A tryptophan on a helix, with two phenylalanines just along the chain, was the landmark of this site on the target, a bacterial polymerase nucleotidyl transferase domain-containing protein. The design set against it was a 63-residue minibinder.

Target sequence: METPQDIERKLKAVKSYLQDEFGVEQIGYFGSFANGNYRDDSDLDVLVAFRRKIGWKFFDLKDYLESAIGRKVDLVTEGSLRKQWKQAILQQVKYV

Starting binder: QDRLIKIYLNLVGGDYEFVMSYEELLQKKDRLQRLIDKYDNKNSYMYQNIKRLYDKLVEVLSQ

Predicted structure:
Amino acid sequence: METPQDIERKLKAVKSYLQDEFGVEQIGYFGSFANGNYRDDSDLDVLVAFRRKIGWKFFDLKDYLESAIGRKVDLVTEGSLRKQWKQAILQQVKYV
Amino acid sequence: QDRLIKIYLNLVGGDYEFVMSYEELLQKKDRLQRLIDKYDNKNSYMYQNIKRLYDKLVEVLSQ
């Protein structure tokens, strides 16, 4: 079973590529992997910040992350977080 | 025959103005459709974003 440390290692390994190809400024995870309640079939909840607009490449980024991590990724930005959950998520997120 | 369509979309926290052909929009819609068909978790941010965009493309293409 993959651990949060395995997730962190994989994200760190690709971070330079994400910055160069997708304009990623910051990346972190939250949800089950951040609070320790993950399962073998848990999706990875990923929060990203961009230094530039990337348009439709957002879906290419999702596909790339899923391939690199080996599980489904729920990819979001701070601006798209639901208002009632935003502060809790931002307090929980683990940046890599 | 070579008609270009102007469309305004919110793509994950960013507002975009796109100018695309009918065929290009149809290809984007078909990609979103395939993603929708694969999703188990309809409460995910990705699903809700994909569904919203899909519905917008269907609306635009029906004109």

Every structure and every effect on binding here was computed by a model, not measured.

In the starting model, the target's Trp56 was surrounded by the binder's Leu9, Leu11, Phe18, Lys28 and Leu32, while the target's Phe59 met the binder's Leu32, Met46, Ile50 and Leu53. Binder Arg31 formed salt bridges with target Asp60 and Asp63. On the binder's second helix, Tyr45 and Met46 lay against the target strand running from Asp74 to Val76. A script chose the substitutions and made each mutant from the best design so far, which I call the template.

The first mutant carried Asn43Gln, in the loop leading into the binder's second helix, and the modelled interface was essentially unchanged. Both the old and the new residue hydrogen-bonded to target Arg82 through their own backbone. A main-chain bond need not depend on the length of the side chain, which probably explains why an extra methylene made so little difference. The starting design remained the template.

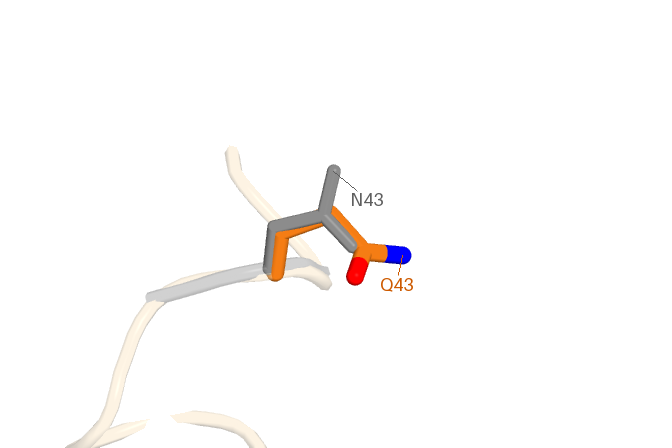
Asn43Gln, with the old side chain in gray and the new one in orange; target residues, blue in the close-ups, are too distant to be drawn here. Throughout, dashed lines are the polar contacts of just the one model drawn; only those that persist from model to model count as bonds in the text.

Arg31Lys, Tyr45Gly and Ile50Arg were made together. The modelled interface deteriorated sharply, and the binder could no longer be placed reliably, so only the old contacts offered clues. Tyr45 had rested on target Asp74, Val76, Leu81 and Arg82, a surface that glycine has no side chain to cover. Ile50Arg put a charge where a hydrocarbon had met target Phe59, and lysine at 31 may have paired less well than arginine with the target's aspartates. Any of these could have contributed.

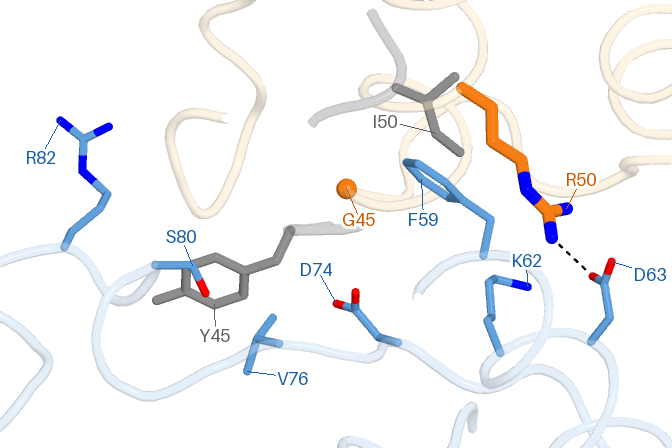
Tyr45Gly and Ile50Arg, shown with target Phe59, Lys62, Asp63, Asp74, Val76, Ser80 and Arg82.

With Leu11Tyr in a binder loop and Leu32Met and Leu35Arg on the first helix, the modelled interface deteriorated severely. Leu11 had touched target Gly55 and Trp56, Leu32 had spanned target Trp56 and Phe59, and Leu35 had grazed target Phe59 and Lys62. The mutant had no dependable bound arrangement. A bulky ring and a new charge may have been hard to accommodate around this largely nonpolar patch, but the three effects could not be separated.

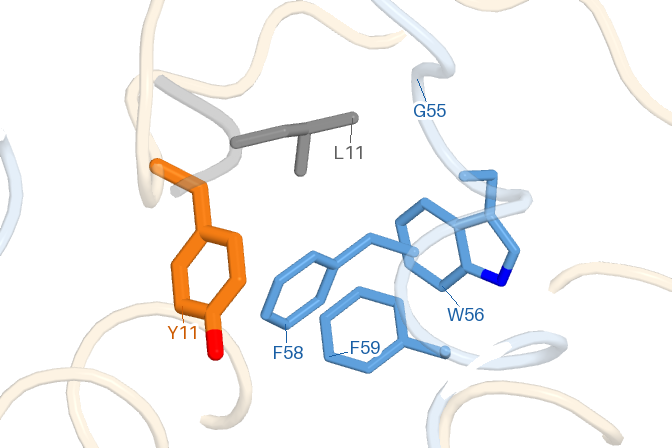
Leu11Tyr beside target Gly55, Trp56, Phe58 and Phe59.

Leu32Trp was tried alone, and the modelled interface deteriorated. The leucine had reached from the first helix to both Trp56 and Phe59 of the target, whereas the mutant's position on the target was uncertain. My inference is that a rigid indole was too large for a space already bordered by two aromatic rings.

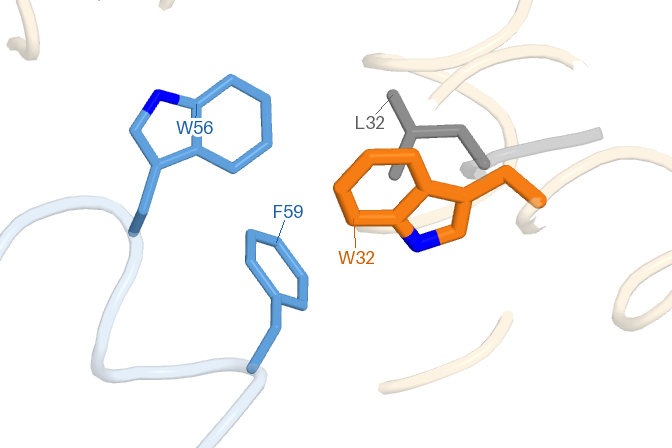
Leu32Trp with the target's Trp56 and Phe59.

The next mutant combined Val12Leu, Lys28Tyr and Leu32Tyr, and its modelled interface deteriorated markedly. In the template, the loop residue Val12 had contacted target Phe58 and Thr77, with a backbone hydrogen bond to the latter, and Lys28 and Leu32 had both leaned on target Trp56. All three replacements added bulk, so crowding was plausible, although there was no trustworthy complex in which to check it.

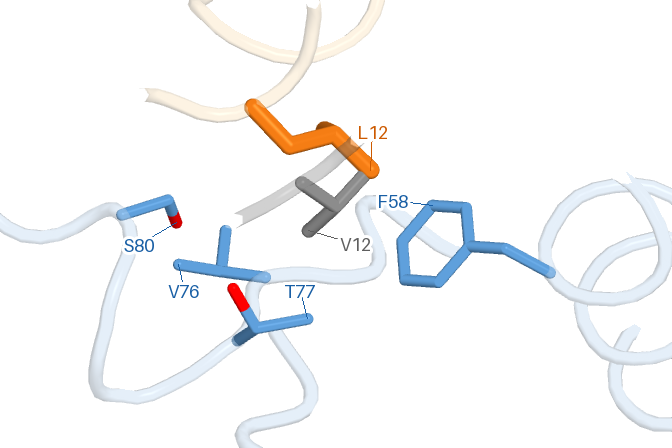
Val12Leu near target Phe58, Val76, Thr77 and Ser80.

Lys28Val, a single substitution on the first helix, made the modelled interface deteriorate. Lys28 had lain against target Trp56, and with valine the model did not settle on a binding mode. Lysine is easy to think of as just a charge, but its long hydrocarbon stem can cover an aromatic ring, and its amino group can interact with the ring face. Valine may simply have lacked the reach.

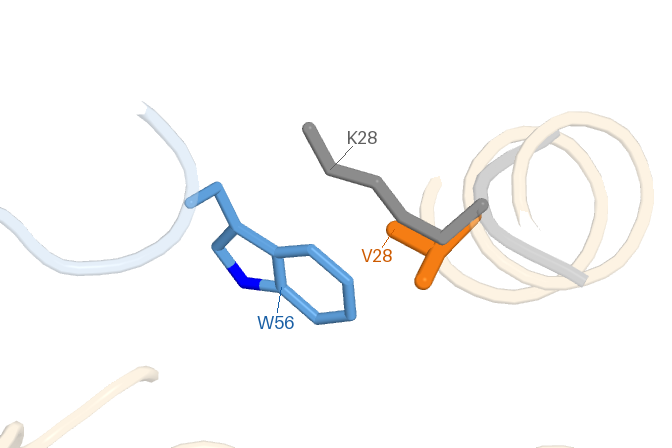
Lys28Val and target Trp56, with the mutant laid onto the template's pose.

When the same position was changed by Lys28Ile, the modelled interface also deteriorated. No reliable contacts emerged to compare with the lysine's hold on target Trp56. Isoleucine is a carbon larger than valine but is likewise uncharged and branched close to the backbone, so hydrophobicity alone seemed a poor stand-in for lysine's length, flexibility or charge.

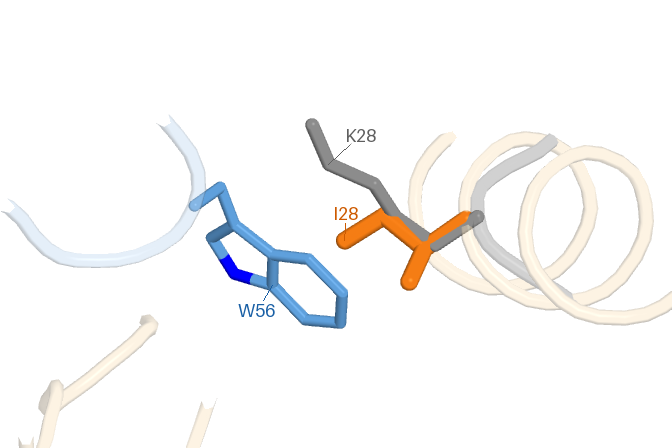
Lys28Ile superimposed on the template's pose, next to target Trp56.

Lys28Trp, Arg31Lys and Met46Tyr came as a set, and the modelled interface deteriorated, leaving the binder's placement in doubt. Met46 had nestled among target Phe58, Phe59, Lys62, Asp74 and Leu75. A flexible methionine can follow an irregular surface that a flat tyrosine ring may not fit. However, the binder's partners for target Trp56, Asp60 and Asp63 changed too, so the loss could not be assigned to position 46.

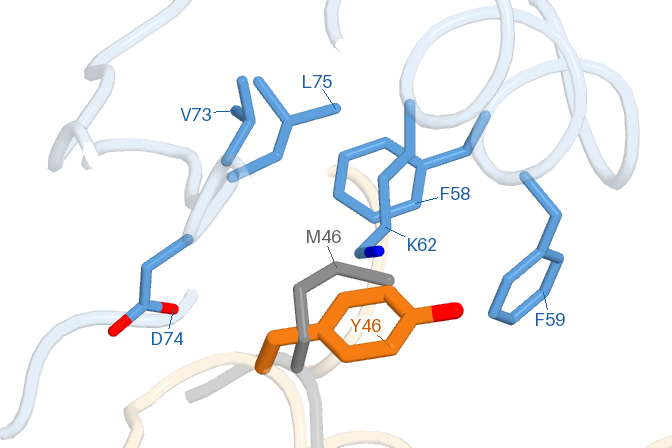
Met46Tyr among target Phe58, Phe59, Lys62, Val73, Asp74 and Leu75.

Pairing Lys6Glu, on the first strand, with Lys28Gln caused the modelled interface to deteriorate. Lys6 had made no lasting contact with the target, while Lys28 had met target Trp56, and the mutant yielded no convincing complex. The result was consistent with a preference for lysine at 28, but the charge reversal at 6 could also have acted indirectly, perhaps through the binder's fold.

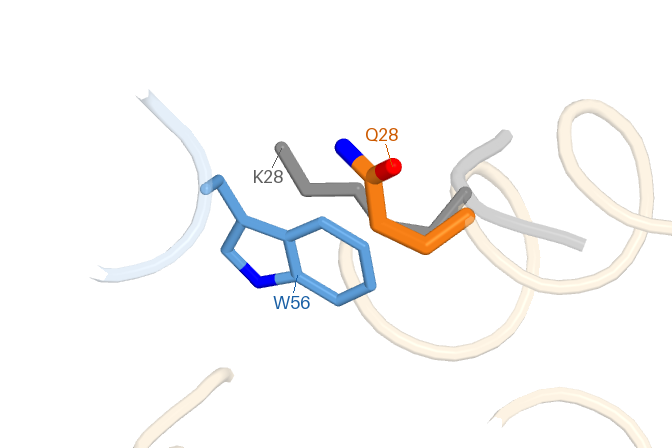
Lys28Gln alongside target Trp56.

Leu32His followed on its own. The modelled interface deteriorated, and where the histidine would sit could not be determined. Histidine is much smaller than tryptophan, so excess bulk was unlikely to be the whole story at this position. Both single substitutions suggested that target Trp56 and Phe59 were better matched by leucine's aliphatic shape than by a flat ring bearing polar atoms.

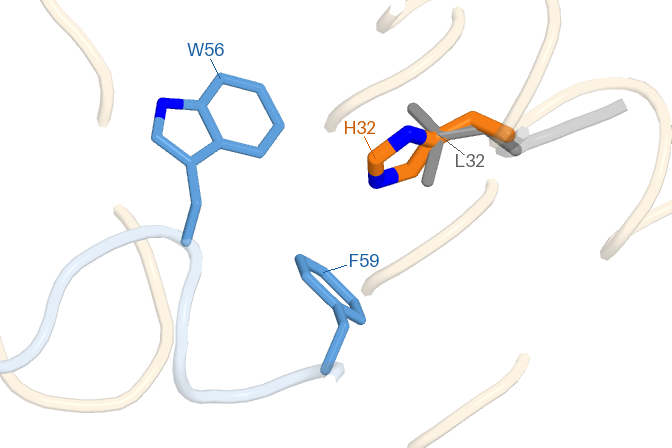
Leu32His shown against target Trp56 and Phe59.

Leu11Ile in the loop and Phe18Tyr on the second strand were then made, still on the starting design, and the modelled interface improved. Ile11 kept the contacts with target Gly55 and Trp56 and also reached Phe59, while Tyr18 lay on target Trp56 as the phenylalanine had. Elsewhere, binder Tyr39 came against target Lys62, and binder Tyr45 lost its hydrogen bond to the backbone of target Arg82. Moving the branch point at 11 may have given a closer fit to the aromatic patch, though neither substitution was tested alone. Both were carried forward in the new template.

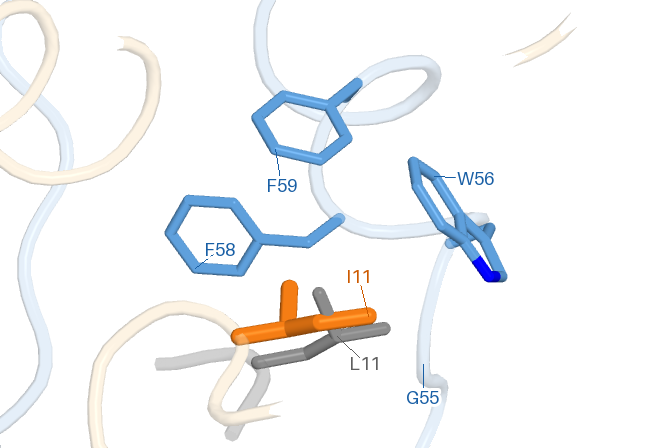
Leu11Ile with target Gly55, Trp56, Phe58 and Phe59.

On that template, Ile11Tyr, Val12Leu and Lys28Val made the modelled interface deteriorate steeply. The binder shifted on the target. Tyr11 now met target Phe58, Phe59 and Ser80, while Leu12 left target Phe58 and Thr77 for Gly55, Trp56 and Phe59, forming a main-chain hydrogen bond with Gly55. Val28 still touched target Trp56 and binder Arg31 joined it, but binder Leu9 and Tyr18 came away from that ring. Binder Asp15 also lost its backbone bond to target Lys53, and binder Tyr45 picked up target Phe30. The larger loop residues may have forced the move, and the new contacts apparently did not make up for the old ones.

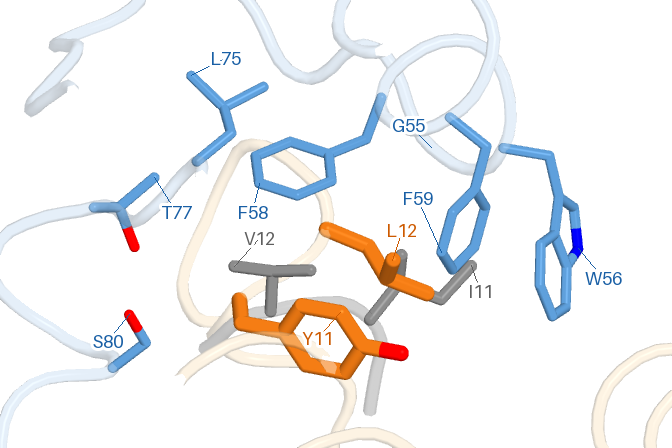
Val12Leu and Ile11Tyr, with target Gly55, Trp56, Phe58, Phe59, Leu75, Thr77 and Ser80.

Another mutant brought together Leu9Ile and Tyr18Ser on the strands and Lys38Asp on the first helix. Its modelled interface deteriorated. Ile9 stayed on target Trp56, but Ser18 hardly reached the ring that tyrosine had covered. Asp38 gained a salt bridge and a backbone hydrogen bond with target Lys72, which Lys38 had only brushed, and binder Tyr45 added a contact with target Ile89. Lost aromatic packing at 18 was the likeliest cost, since a surface salt bridge competes with water and often repays little, but no mutant isolated it.

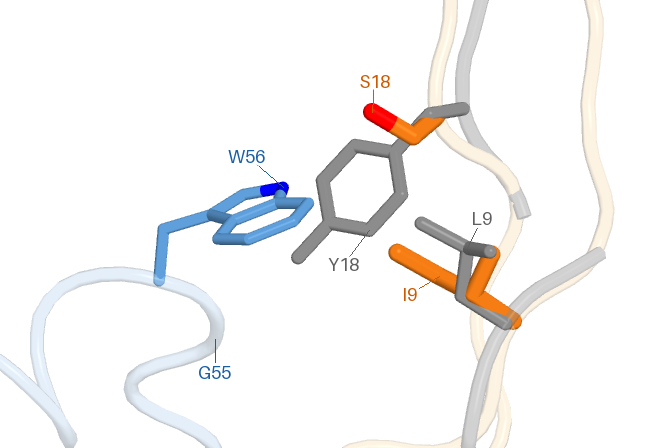
Tyr18Ser and Leu9Ile near target Gly55 and Trp56.

Tyr39Ala, in the loop between the binder's helices, left the modelled interface about where it was. The tyrosine's contact with target Lys62 disappeared, and alanine made no stable replacement. Binder Ser44 came against target Asp74, while binder Asp40 drew near the like-charged target Asp43. Either these changes offset one another or the ring had contributed little. The template kept Tyr39.

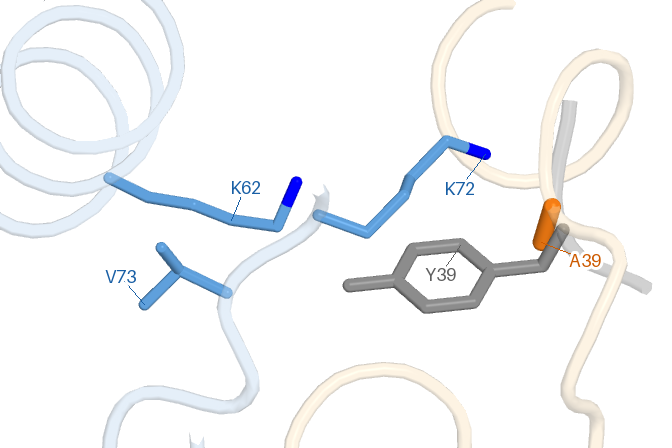
Tyr39Ala with target Lys62, Lys72 and Val73.

After Val12Ala, Leu35Met and Asn43Gln were introduced together, the modelled interface improved. Ala12 retained the contact with target Phe58 and the backbone hydrogen bond to Thr77, and its backbone also bonded to target Ser80. Met35 rested on target Phe59, as leucine had in this template. Gln43 made a backbone hydrogen bond to target Arg82, which Asn43 had by then only skimmed. Binder Tyr45 regained its bond to the Arg82 backbone and touched Ser80, while binder Tyr39 left target Lys62.

A smaller residue at 12 may have let the loop settle closer, but the credit belonged to the set. Even Asn43Gln, neutral earlier, could have mattered in this different background. All three substitutions entered the template.

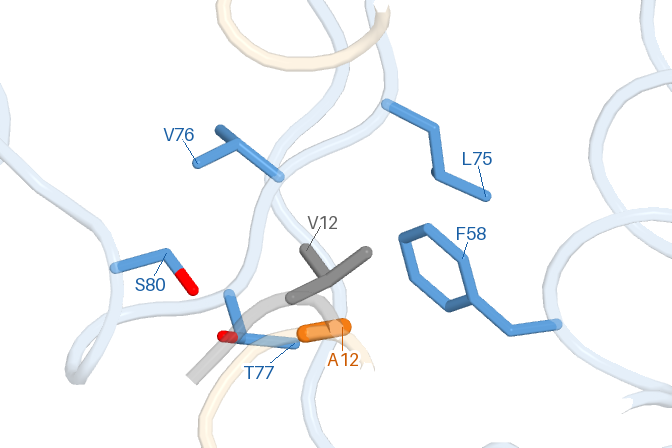
Val12Ala beside target Phe58, Leu75, Val76, Thr77 and Ser80.

Met20Glu was a lone substitution on the second strand, and with it the modelled interface improved. Methionine had made only glancing contact with target Trp56, whereas glutamate hydrogen-bonded to it. Tryptophan is mostly nonpolar, but its indole NH is a donor, and a carboxylate at the ring's edge is a natural partner.

Other contacts adjusted as well. The backbone of binder Glu17 bonded to target Lys53 as that of binder Asp15 let go, binder Tyr18 gained contacts with target Lys53 and Gly55, and binder Ala12 lost its backbone bonds to target Thr77 and Ser80. The gain was attributable to Met20Glu, though perhaps partly through this resettling, and the mutant became the template.

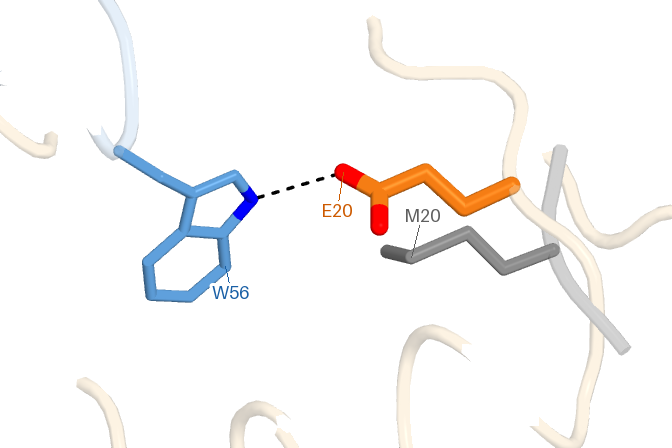
Met20Glu and the target's Trp56.

Met35Ser and Met46Ser changed a residue on each helix, and the modelled interface deteriorated greatly. Ser35 lost hold of target Phe59. Ser46 kept the backbone bond to target Asp74, sat against that residue, and added hydrogen bonds to it and to the backbone of target Leu75, but the methionine's packing against target Phe58, Phe59, Lys62 and Leu75 was gone. Binder Glu17 and Tyr18 also lost their recently gained contacts, although binder Arg31 and Lys38 formed bonds with the target's Phe59 backbone and Lys72, respectively. The added hydrogen bonds presumably could not compensate for uncovering the hydrophobic surface, and neither substitution was kept.

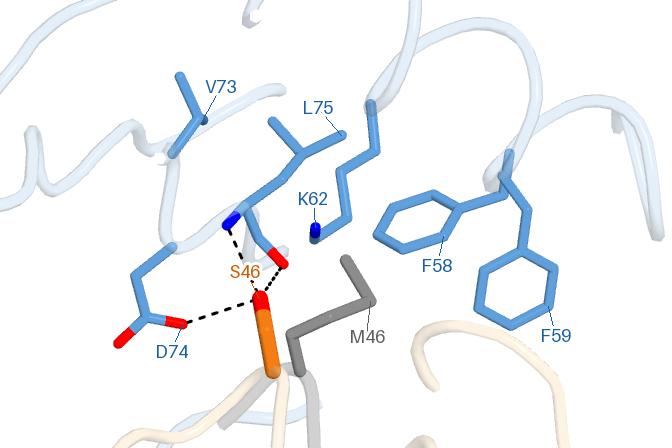
Met46Ser surrounded by target Phe58, Phe59, Lys62, Val73, Asp74 and Leu75.

The best design overall was therefore the template carrying Leu11Ile, Val12Ala, Phe18Tyr, Met20Glu, Leu35Met and Asn43Gln. Its modelled interface was greatly improved over the start and was predicted with confidence.

Final binder: QDRLIKIYLNIAGGDYEYVESYEELLQKKDRLQRMIDKYDNKQSYMYQNIKRLYDKLVEVLSQ

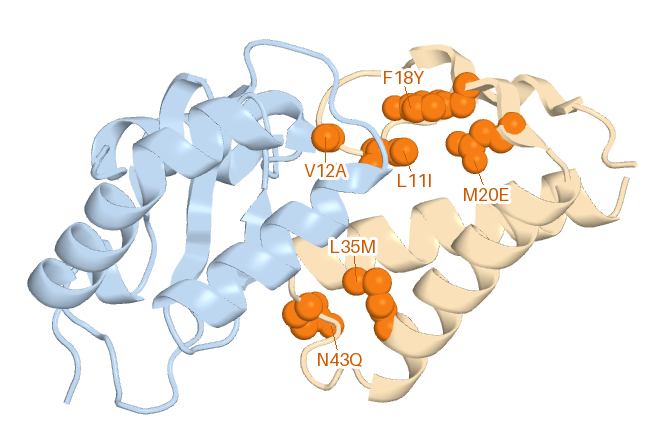
The whole final complex, with the target in pale blue, the binder in pale orange and the side chains that differ from the start as orange spheres.

What the predictions favored was a close-fitting, mostly aliphatic cover for the target's aromatic patch. Target Trp56 was enclosed by binder Leu9, Ile11, Lys28 and Leu32, with Glu20 supplying a hydrogen-bond acceptor. Target Phe59 was met by nonpolar side chains at binder positions 32, 35, 46, 50 and 53, and a small alanine at 12 sufficed against target Phe50 and Phe58. Around that core, the preferred design had Tyr18 against target Lys53 and Gly55, Arg31 paired with target Asp60 and Asp63, and Tyr45 spread over target Asp74, Val76 and Ser80 through Arg82. The backbone at binder positions 45 and 46 bonded to target Asp74, while loop positions 39 and 43 tolerated the changes tried.

The predictions most directly disfavored tryptophan or histidine at binder position 32 and valine or isoleucine at 28. On the less certain evidence of combined substitutions, they also argued against enlarging 11 and 12, placing arginine at 35 or 50, putting tyrosine at 46, and cutting 18, 35, 45 or 46 down to serine or glycine. New polar contacts were favored where the hydrophobic packing was preserved, and did not rescue the mutants that gave it up.